An acidic surface with oily patches poses a double problem: a binder must cover the nonpolar side chains without stranding the nearby carboxylates, which need water or a polar partner. The target here, a bacterial DUF4259 domain-containing protein, presents such a surface.

Target sequence: MGAWGHGIFDDDTAYDYVDEIDNSDNPKEIFKNAFETAMNAEYLEYDDCHAVTVSASYIDSILNGTKPRVDAEDENFFQFVEKNKHLDVTDLKPNAVKALKVVISDNSELNELWTDNEELYPKWKGDIEELIERLK

Starting minibinder, 78 residues: NEYDPNDPASRARVERYALMNWMTSLRYRPLRERIARGEASPEVLAALAEAKAVLKSLWRALSKSERRVVFPRVIEMN

A model of the two together, with the target as the first chain:
């Protein structure tokens, strides 16, 4: 319910994006557009930050088998990944990395919201940095 | 779009989001495992979906500075 932790899927806005991806006929294009928006934005808005982190999490799960912690009531992420294990998203890795770096930069609304939380900011940022390393 | 504690509309947006978030969390936190197992009634699931839709709408109505005010409160409640 709302933002309840530092994880990528600890925010209701992330699940809006999960729903959009689940209903798409071309999810790879959704991933591409999320990263291009981040790379071209002068300031990355809250919703667009979650588009990046969620899209990158899908790619990480498809390519590396990573299983992020999601809300107990929402199985759509794992069902999508299982259904689309054959989806070739390797070519999206460089732009995913670039976009994730924007999310943790000073040009990001999500980063701005977290920087005031001394305890959780390093955990939030660290999770995204680990995601960056897995996608390099 | 600065948060203005002297503007009733600005206060109302922040307080309404915080209250709705807290009430939704209190109602559904004890039921999470049952919902995950598919043991929640259709009425409970529909009510939760409606509450989440209201929270999304209220969040979108907040300015950037209003979000900065409410965001730490939401984190503390969960």
């Amino acid at each position: 319910m709302g933002a309840w932790g530092h994880g990528i899927f600890d925010d209701d806005t992330a699940y809006d994006y999960v729903d959009e991806i689940d209903n798409s006929d071309n999810p790879k294009e959704i991933f591409k557009n999320a990263f291009e928006t981040a790379m071209n934005a002068e300031y990355l808005e809250y919703d667009d930050c979650h588009a990046v982190t969620v899209s990158a999490s899908y790619i990480d799960s498809i390519l590396n088998g990573t299983k992020p912690r999601v809300d107990a009531e929402d199985e759509n992420f794992f069902q999508f990944v299982e259904k689309n294990k054959h989806l070739d998203v390797t070519d999206l890795k460089p732009n995913a990395v670039k976009a994730l770096k924007v999310v943790i930069s000073d040009n990001s609304e999500l980063n701005e919201l977290w920087t005031d939380n001394e305890e959780l900011y390093p955990k939030w940022k660290g999770d995204i940095e680990e995601l960056i390393e897995r996608l390099k | 779009n600065e948060y203005d504690p002297n503007d009733p509309a600005s206060r109302a947006r922040v307080e309404r989001y915080a209250l709705m978030n807290w009430m939704t969390s209190l109602r559904y936190r004890p039921l999470r495992e049952r919902i995950a197992r598919g043991e929640a009634s259709p009425e409970v699931l529909a009510a939760l979906a409606e509450a989440k839709a209201v929270l999304k709408s209220l969040w979108r109505a907040l300015s950037k500075s209003e979000r900065r005010v409410v965001f730490p409160r939401v984190i503390e409640m969960n």

All structures and outcomes below are computed rather than measured, so they are plausible but untested predictions.

At the start, the binder's W59, F71 and I75 cover a patch formed by target A3, Y46, L113 and W114, while its K56, R67 and R68 pair with acids. Each variant is made from the current lead, the best design so far. Residues belong to the binder unless marked as the target's.

## Variant 1: A36I and K52L

Is there any binding penalty from A36I with K52L? Yes, a penalty is predicted. In the starting design, A36 in helix 1 grazes target A72 and E73, and K52 in helix 2 rests against target M1. The variant cannot be placed reliably, so its contacts offer no explanation and neither mutation can be singled out. Both are dropped.

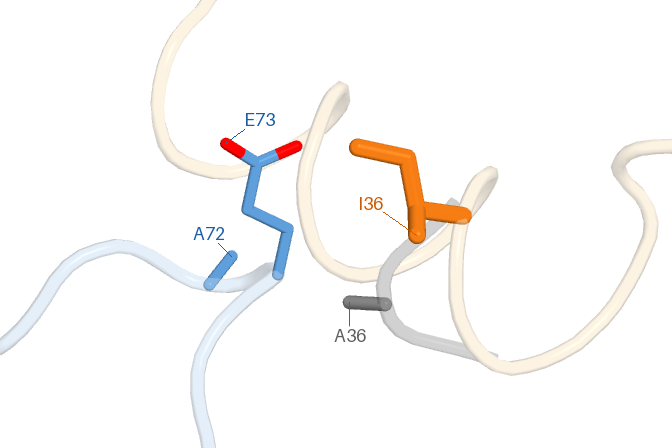
A36I laid onto the earlier pose near target A72 and E73, with the old side chain gray, the new one orange and target residues blue. Throughout, dashed lines are the polar contacts of just the one model drawn; only those that persist from model to model count as bonds in the text.

## Variant 2: V74I

How does the V74I variant bind compared with the current lead? It is predicted to bind about as well. V74 in helix 3 only brushes target A3, and isoleucine just as lightly brushes target G2 and A3. The extra carbon probably buries too little surface to matter, and valine stays.

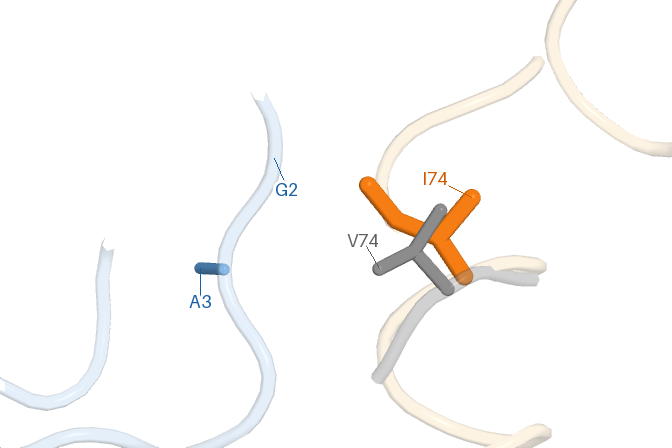
V74I beside target G2 and A3.

## Variant 3: R68I and V74I

Can the variant with R68I and V74I out-bind the current lead? No, the prediction is a tie. R68 in helix 3 forms salt bridges with target E112 and D116. Isoleucine gives these up but still lies against target E112, while I74 remains marginal. Perhaps those charge pairs gain little over contact with water. Neither mutation is kept.

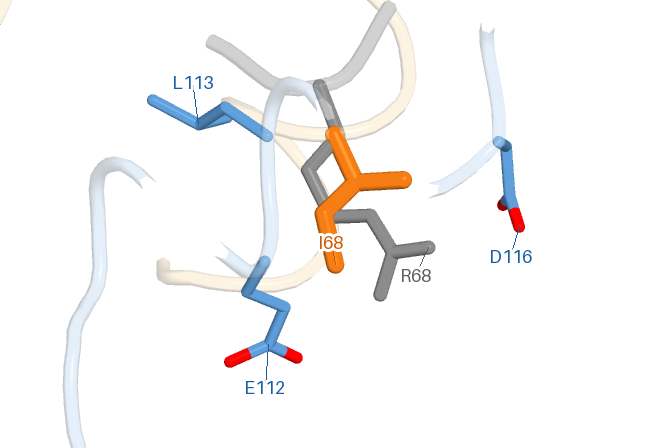
R68I with target E112, L113 and D116.

## Variant 4: A36L

Does A36L improve complementarity at the interface? No, predicted binding worsens. Alanine in helix 1 skims target A72 and E73, whereas leucine presses against target E73. A bulkier nonpolar group may crowd this loop or shield its carboxylate from water, so more contact need not be useful contact. Alanine stays.

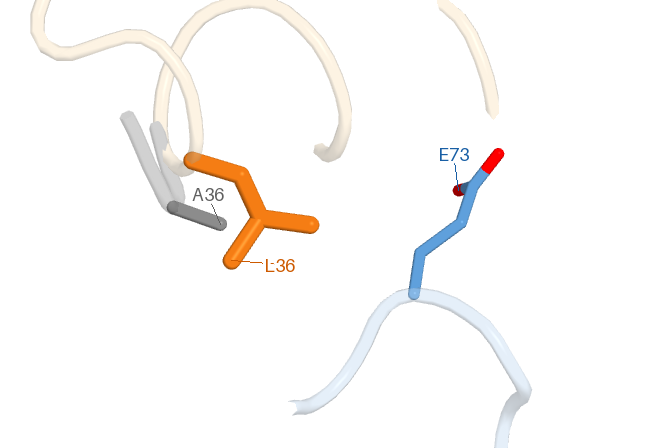
A36L beside target E73, with the old binder laid onto the new pose.

## Variant 5: R32V and N78I

How do R32V and N78I change affinity for the target? They are predicted to leave it about unchanged. R32 in helix 1 has no consistent partner, and valine only grazes target A72. At the binder's tail, I78 keeps the asparagine's contact with target W4 and adds target G5. Elsewhere, N21 loses its hydrogen bond to the backbone of target M1. Small gains and losses may cancel, and the starting design remains the lead.

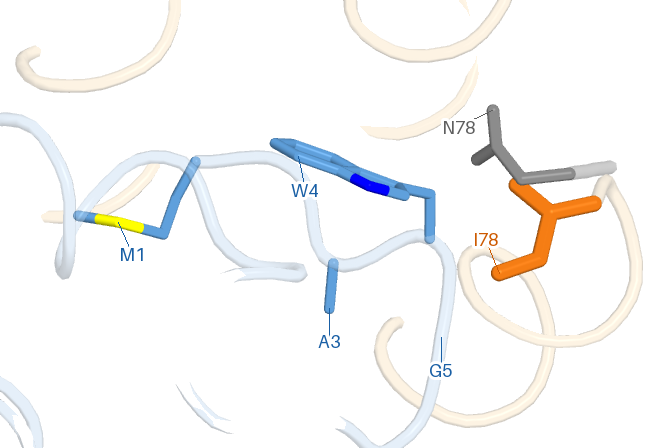
N78I with target M1, A3, W4 and G5.

## Variant 6: W59K and I75V

If W59K and I75V went into the binder, would the complex be more or less stable? It is expected to be less stable. W59 in helix 2 lies against target Y46 and L113, and I75 in helix 3 against target A3 and W114. The variant has no dependable pose. A charge in place of the ring and a shorter aliphatic chain could each weaken this nonpolar patch, but their effects cannot be separated. Both are dropped.

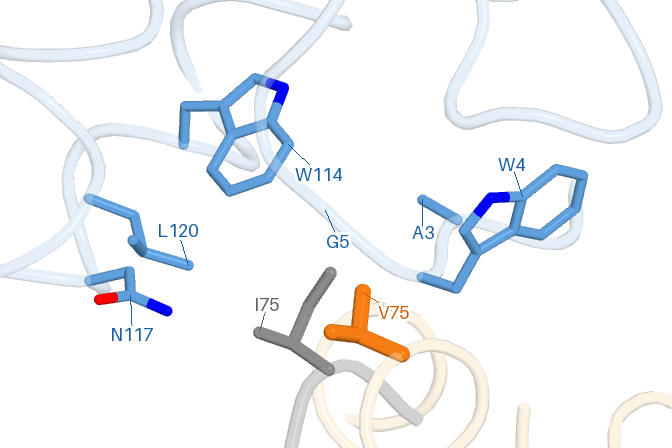
I75V with target A3, W4, W114 and their neighbors.

## Variant 7: P30A

Does P30A carry any binding penalty? None; it brings a large predicted bonus. Neither proline nor alanine at this helix 1 position holds a contact with the target, but the neighbors change. Y28 now meets target D12, R29 meets target W4 and R32 meets target Y15, while K64 leaves target Y43.

Proline lacks the backbone NH that a regular helix uses for hydrogen bonding, so alanine probably lets helix 1 settle into a better shape against the target. P30A is carried forward in the new lead.

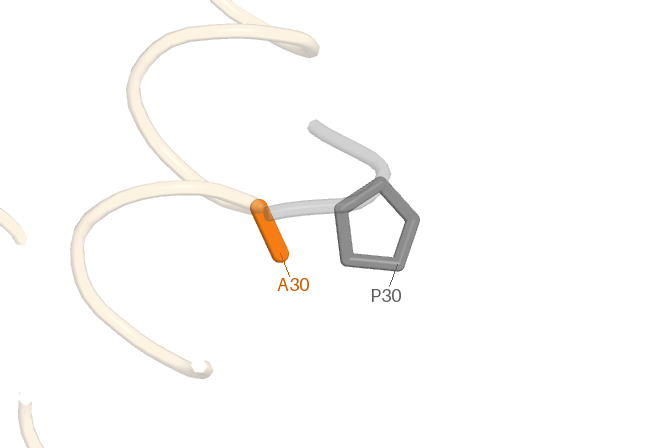
P30A, with the old binder laid onto the new pose and no target residue close enough to draw.

## Variant 8: V74T

How tightly does the V74T variant bind relative to the current lead? Far more weakly, in the prediction. Threonine turns valine's faint touch on target A3 into a hydrogen bond to that residue's backbone. R60 also pairs with target D47, and K64 returns to target Y43. However, Y28, R29 and R32 lose their packing along helix 1, which likely outweighs the gains. V74T is discarded.

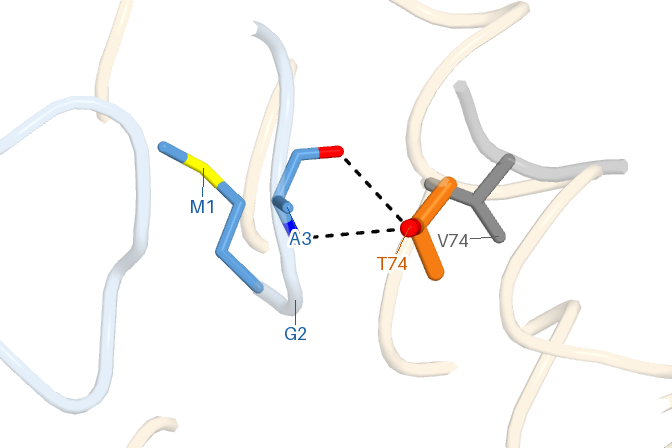
V74T beside target M1, G2 and A3.

## Variant 9: K52H

Can the K52H variant out-bind the current lead? No, it is predicted to fall far short. In this lead, K52 lies along target D16 and forms salt bridges with target D16 and D19. Histidine, shorter and mostly neutral, sits against target D12 instead. Y17 picks up target M1 and G2, but the packing by Y28, R29 and R32 disappears. Lysine's reach and charge seem to help seat the binder, and it stays.

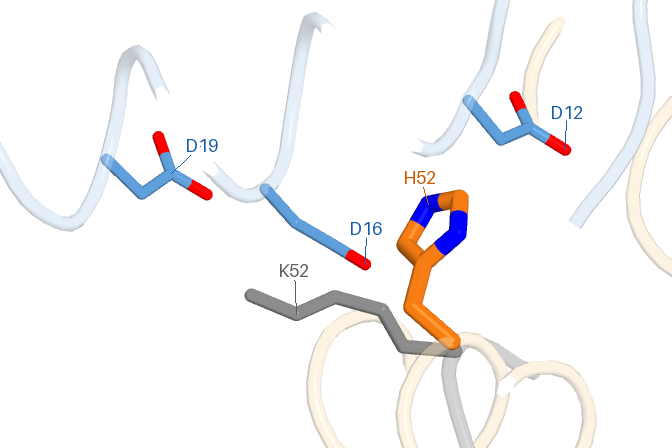
K52H with target D12, D16 and D19.

## Variant 10: K56N

Does K56N make the interface more complementary? No, modelled binding worsens greatly. The salt bridge from K56 in helix 2 to target D16 becomes a hydrogen bond from a neutral amide. L55 also loses its backbone hydrogen bond with target M1, and I75 leaves target W4. New contacts from R60 and K64 do not compensate. This acidic stretch probably favors a positive partner, and the lead keeps K56.

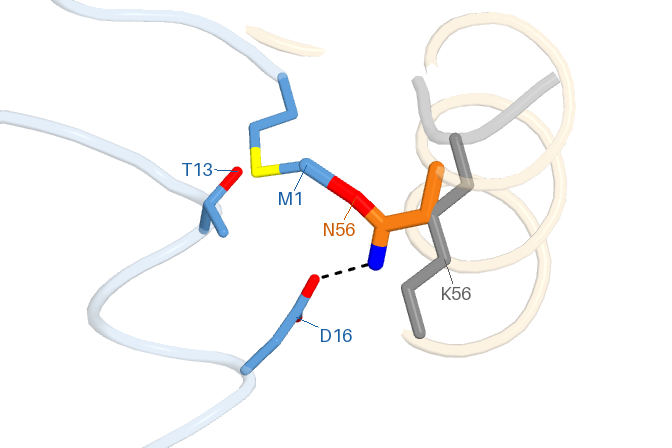
K56N with target M1, T13 and D16.

## Variant 11: S25E

What does S25E do to affinity? It is predicted to lower it. S25 in helix 1 lightly touches target G2 and W4. Glutamate lies more fully against target W4 but brings a negative charge close to target D12, so repulsion is a likely cause. Among other shifts, K64 loses its salt bridge with target E109. Serine stays.

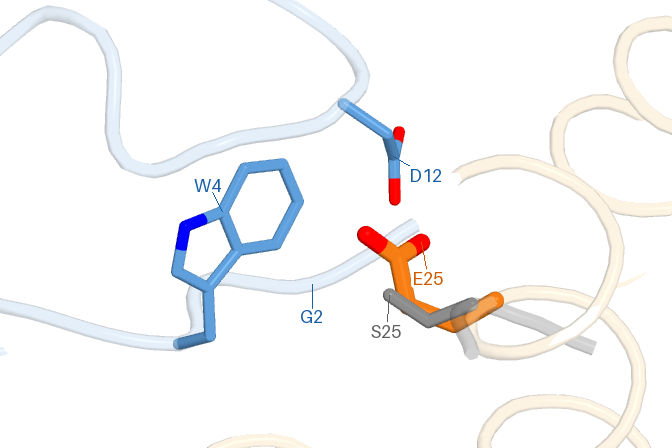
S25E with target G2, W4 and D12.

## Variant 12: F71M

With F71M in the binder, would the complex be more or less stable? It is computed to be far less stable. From helix 3, F71 nestles among target M1, A3, Y46, L113 and W114. With methionine, no trustworthy pose emerges. A flexible chain, though also nonpolar, probably cannot fill this pocket as a broad, rigid ring does. F71 is retained.

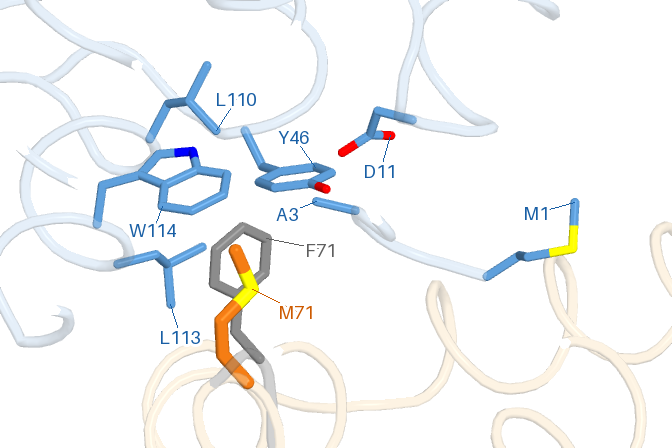
F71M among target residues including M1, A3, Y46, L113 and W114.

## Variant 13: E33R

Is there a binding cost to E33R? None; the prediction is a gain. E33 in helix 1 has no lasting partner, whereas arginine forms a salt bridge with target D71. S25 also gains a hydrogen bond to target D12, although I75 slips off target W4. Reversing the charge plausibly suits this acidic target loop. E33R joins P30A in the lead.

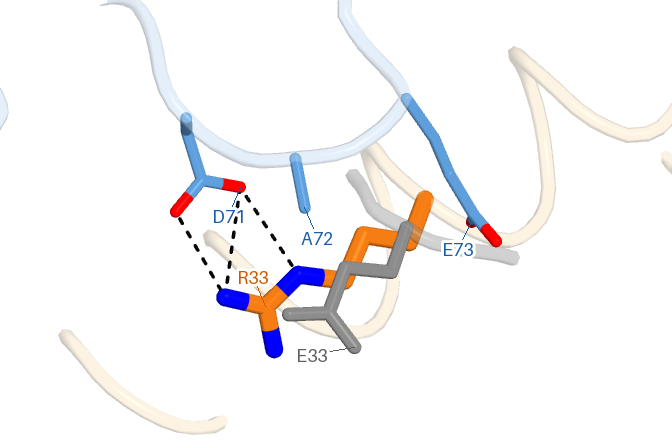
E33R beside target D71, A72 and E73.

## Variant 14: I75A

How does binding by the I75A variant compare with the current lead? It is predicted to be weaker. Isoleucine rests on target A3 and W114, while alanine scarcely reaches target A3. R33 draws closer to target D71 and E73, but L55 loses its backbone bond with target M1. The smaller side chain likely leaves part of the nonpolar patch uncovered. I75 stays.

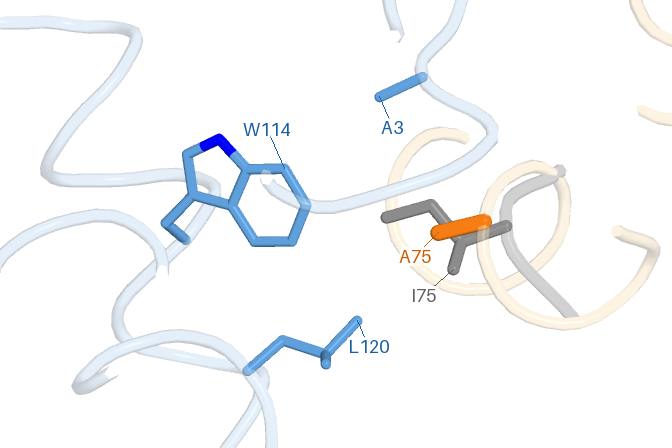
I75A with target A3, W114 and L120.

## Variant 15: R29Y and K52R

Can the variant with R29Y and K52R out-bind the current lead? No, its predicted binding falls well short. Locally, little seems lost. Y29 lies against target W4 as R29 does, and R52 keeps lysine's contacts with target D16 and D19 while adding a salt bridge to the former. Yet the binder shifts, breaking the salt bridges from R33 to target D71 and from K64 to target E109. That shift may explain the large loss, though this variant alone cannot assign it to either mutation. Both are dropped.

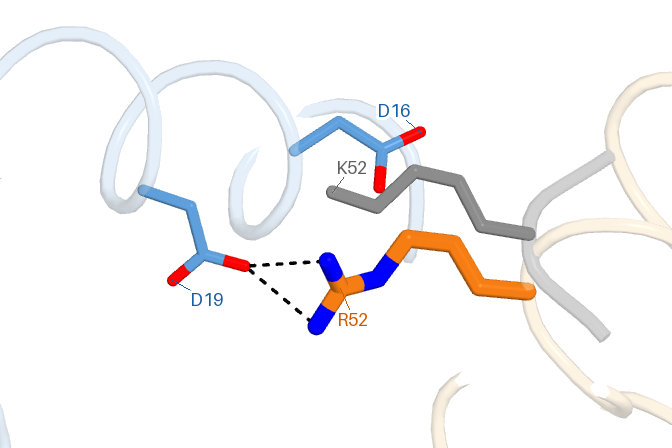
K52R beside target D16 and D19.

## Variant 16: K52R

Does K52R by itself improve complementarity? No, predicted binding becomes far worse. Lysine pairs with target D19, whereas arginine here pairs with target D12 and D16. Some contacts appear, including Y17 on target M1, but S25 loses its bond to target D12, A36 leaves target E73 and L55 loses its backbone bond with target M1. Positive charge alone appears insufficient, and arginine's larger head may unsettle the surrounding fit. Lysine stays.

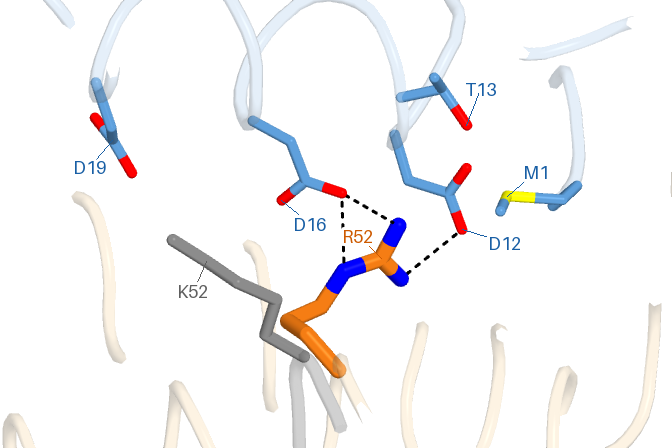
K52R with target M1, D12, T13, D16 and D19.

## Variant 17: R32V

How does R32V alone change affinity? It is expected to lower it sharply. R32 now lies against target Y15 and forms salt bridges with target D19 and D74, while valine holds no contact. The same mutation is tolerated alongside N78I in the starting design, where R32 has no regular partner. Its cost therefore seems to depend on this stretch of helix 1 being engaged. The lead keeps R32.

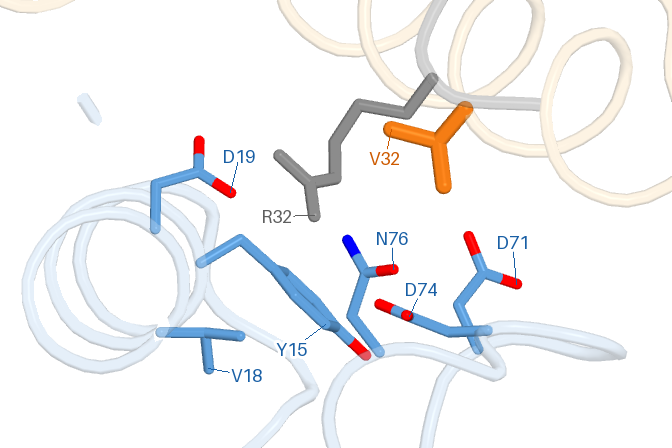
R32V with target Y15, D19, D74 and their neighbors.

## Variant 18: L55Q and P72L

If L55Q and P72L went in together, would the complex be more or less stable? More stable, by prediction. L55 in helix 2 touches target M1 and D12 and shares a backbone hydrogen bond with the former. Glutamine leaves target M1 but adds a hydrogen bond to target D12. In helix 3, P72 has no regular partner, while leucine rests against target D116 and N117.

Y28 also gains hydrogen bonds to the backbone of target D12 and D16, and R33 meets target E73, although N21 loses its bond to target M1 and K64 its packing against target E109. A polar partner for the acid, the added packing or the removal of a helical proline could each help. Both mutations are carried forward, with the credit unresolved.

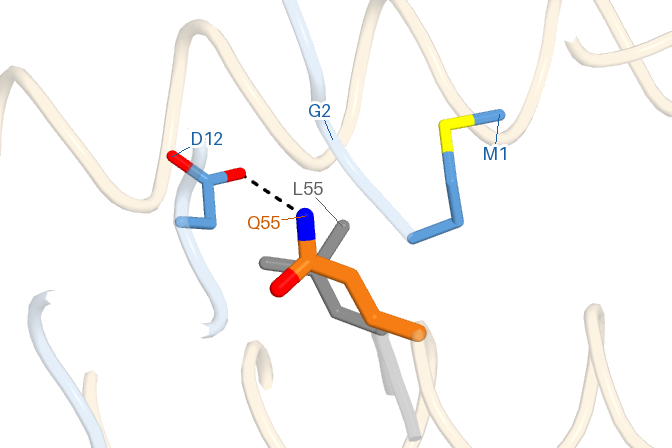
L55Q with target M1, G2 and D12.

## Variant 19: L48I

Is any binding lost with L48I? Yes, a large penalty is predicted. L48 in helix 2 only grazes target D19, and isoleucine loses even that. Y28 gives up its packing on target D12 and its bonds to the backbone of target D12 and D16, bonding to target D19 instead. Y17 and N21 gain bonds to the backbone of target M1. The small local change does not explain so large an effect, though branching nearer the backbone might disturb how the helices sit. Leucine stays.

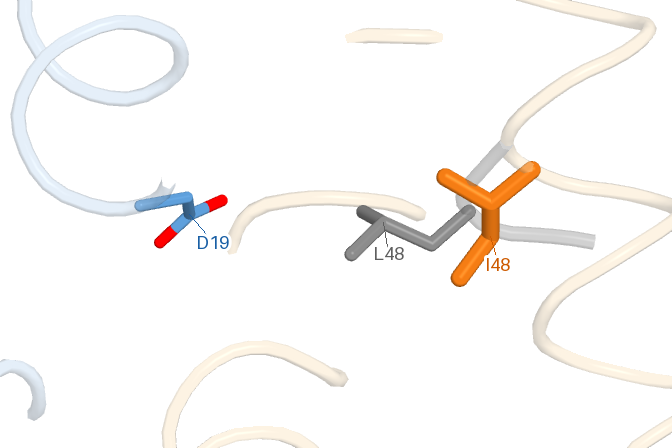
L48I beside target D19.

## What this target wants

The best design carries P30A, E33R, L55Q and P72L. It is predicted to bind far better than the start, with a confidently modelled interface.

Final sequence: NEYDPNDPASRARVERYALMNWMTSLRYRALRRRIARGEASPEVLAALAEAKAVQKSLWRALSKSERRVVFLRVIEMN

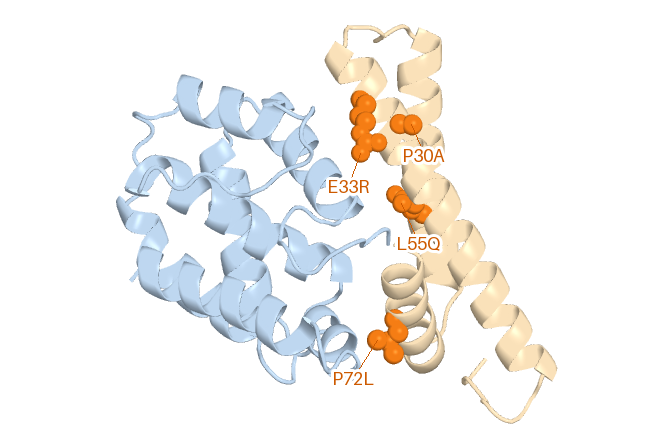
The final complex, with the target pale blue, the binder pale orange and the side chains that differ from the start as orange spheres.

The predictions favor large nonpolar side chains over the patch formed by target M1, A3, Y46, L113 and W114. That means an aromatic ring at binder position 71, a full-sized aliphatic chain at 75 and probably tryptophan at 59, although W59 is changed only as part of a pair.

Around this patch, they favor well-placed positive charges: R32 facing target D19 and D74, R33 facing target D71, and lysines at 52 and 56 near target D16. Target D12 is best served by neutral hydrogen-bond donors, namely S25, Y28 and Q55. Alanine is strongly preferred to proline at 30, apparently because it brings helix 1 into play, and leucine at 72 is favored together with Q55. Positions 68 and 78 seem more forgiving, at least in the starting design.

The predictions argue against an acid at 25, added nonpolar bulk at 36 and trimming the residues that cover the patch. They also discourage treating similar side chains as interchangeable: K52R, V74T and L48I each disturb contacts elsewhere and carry a large predicted loss in binding.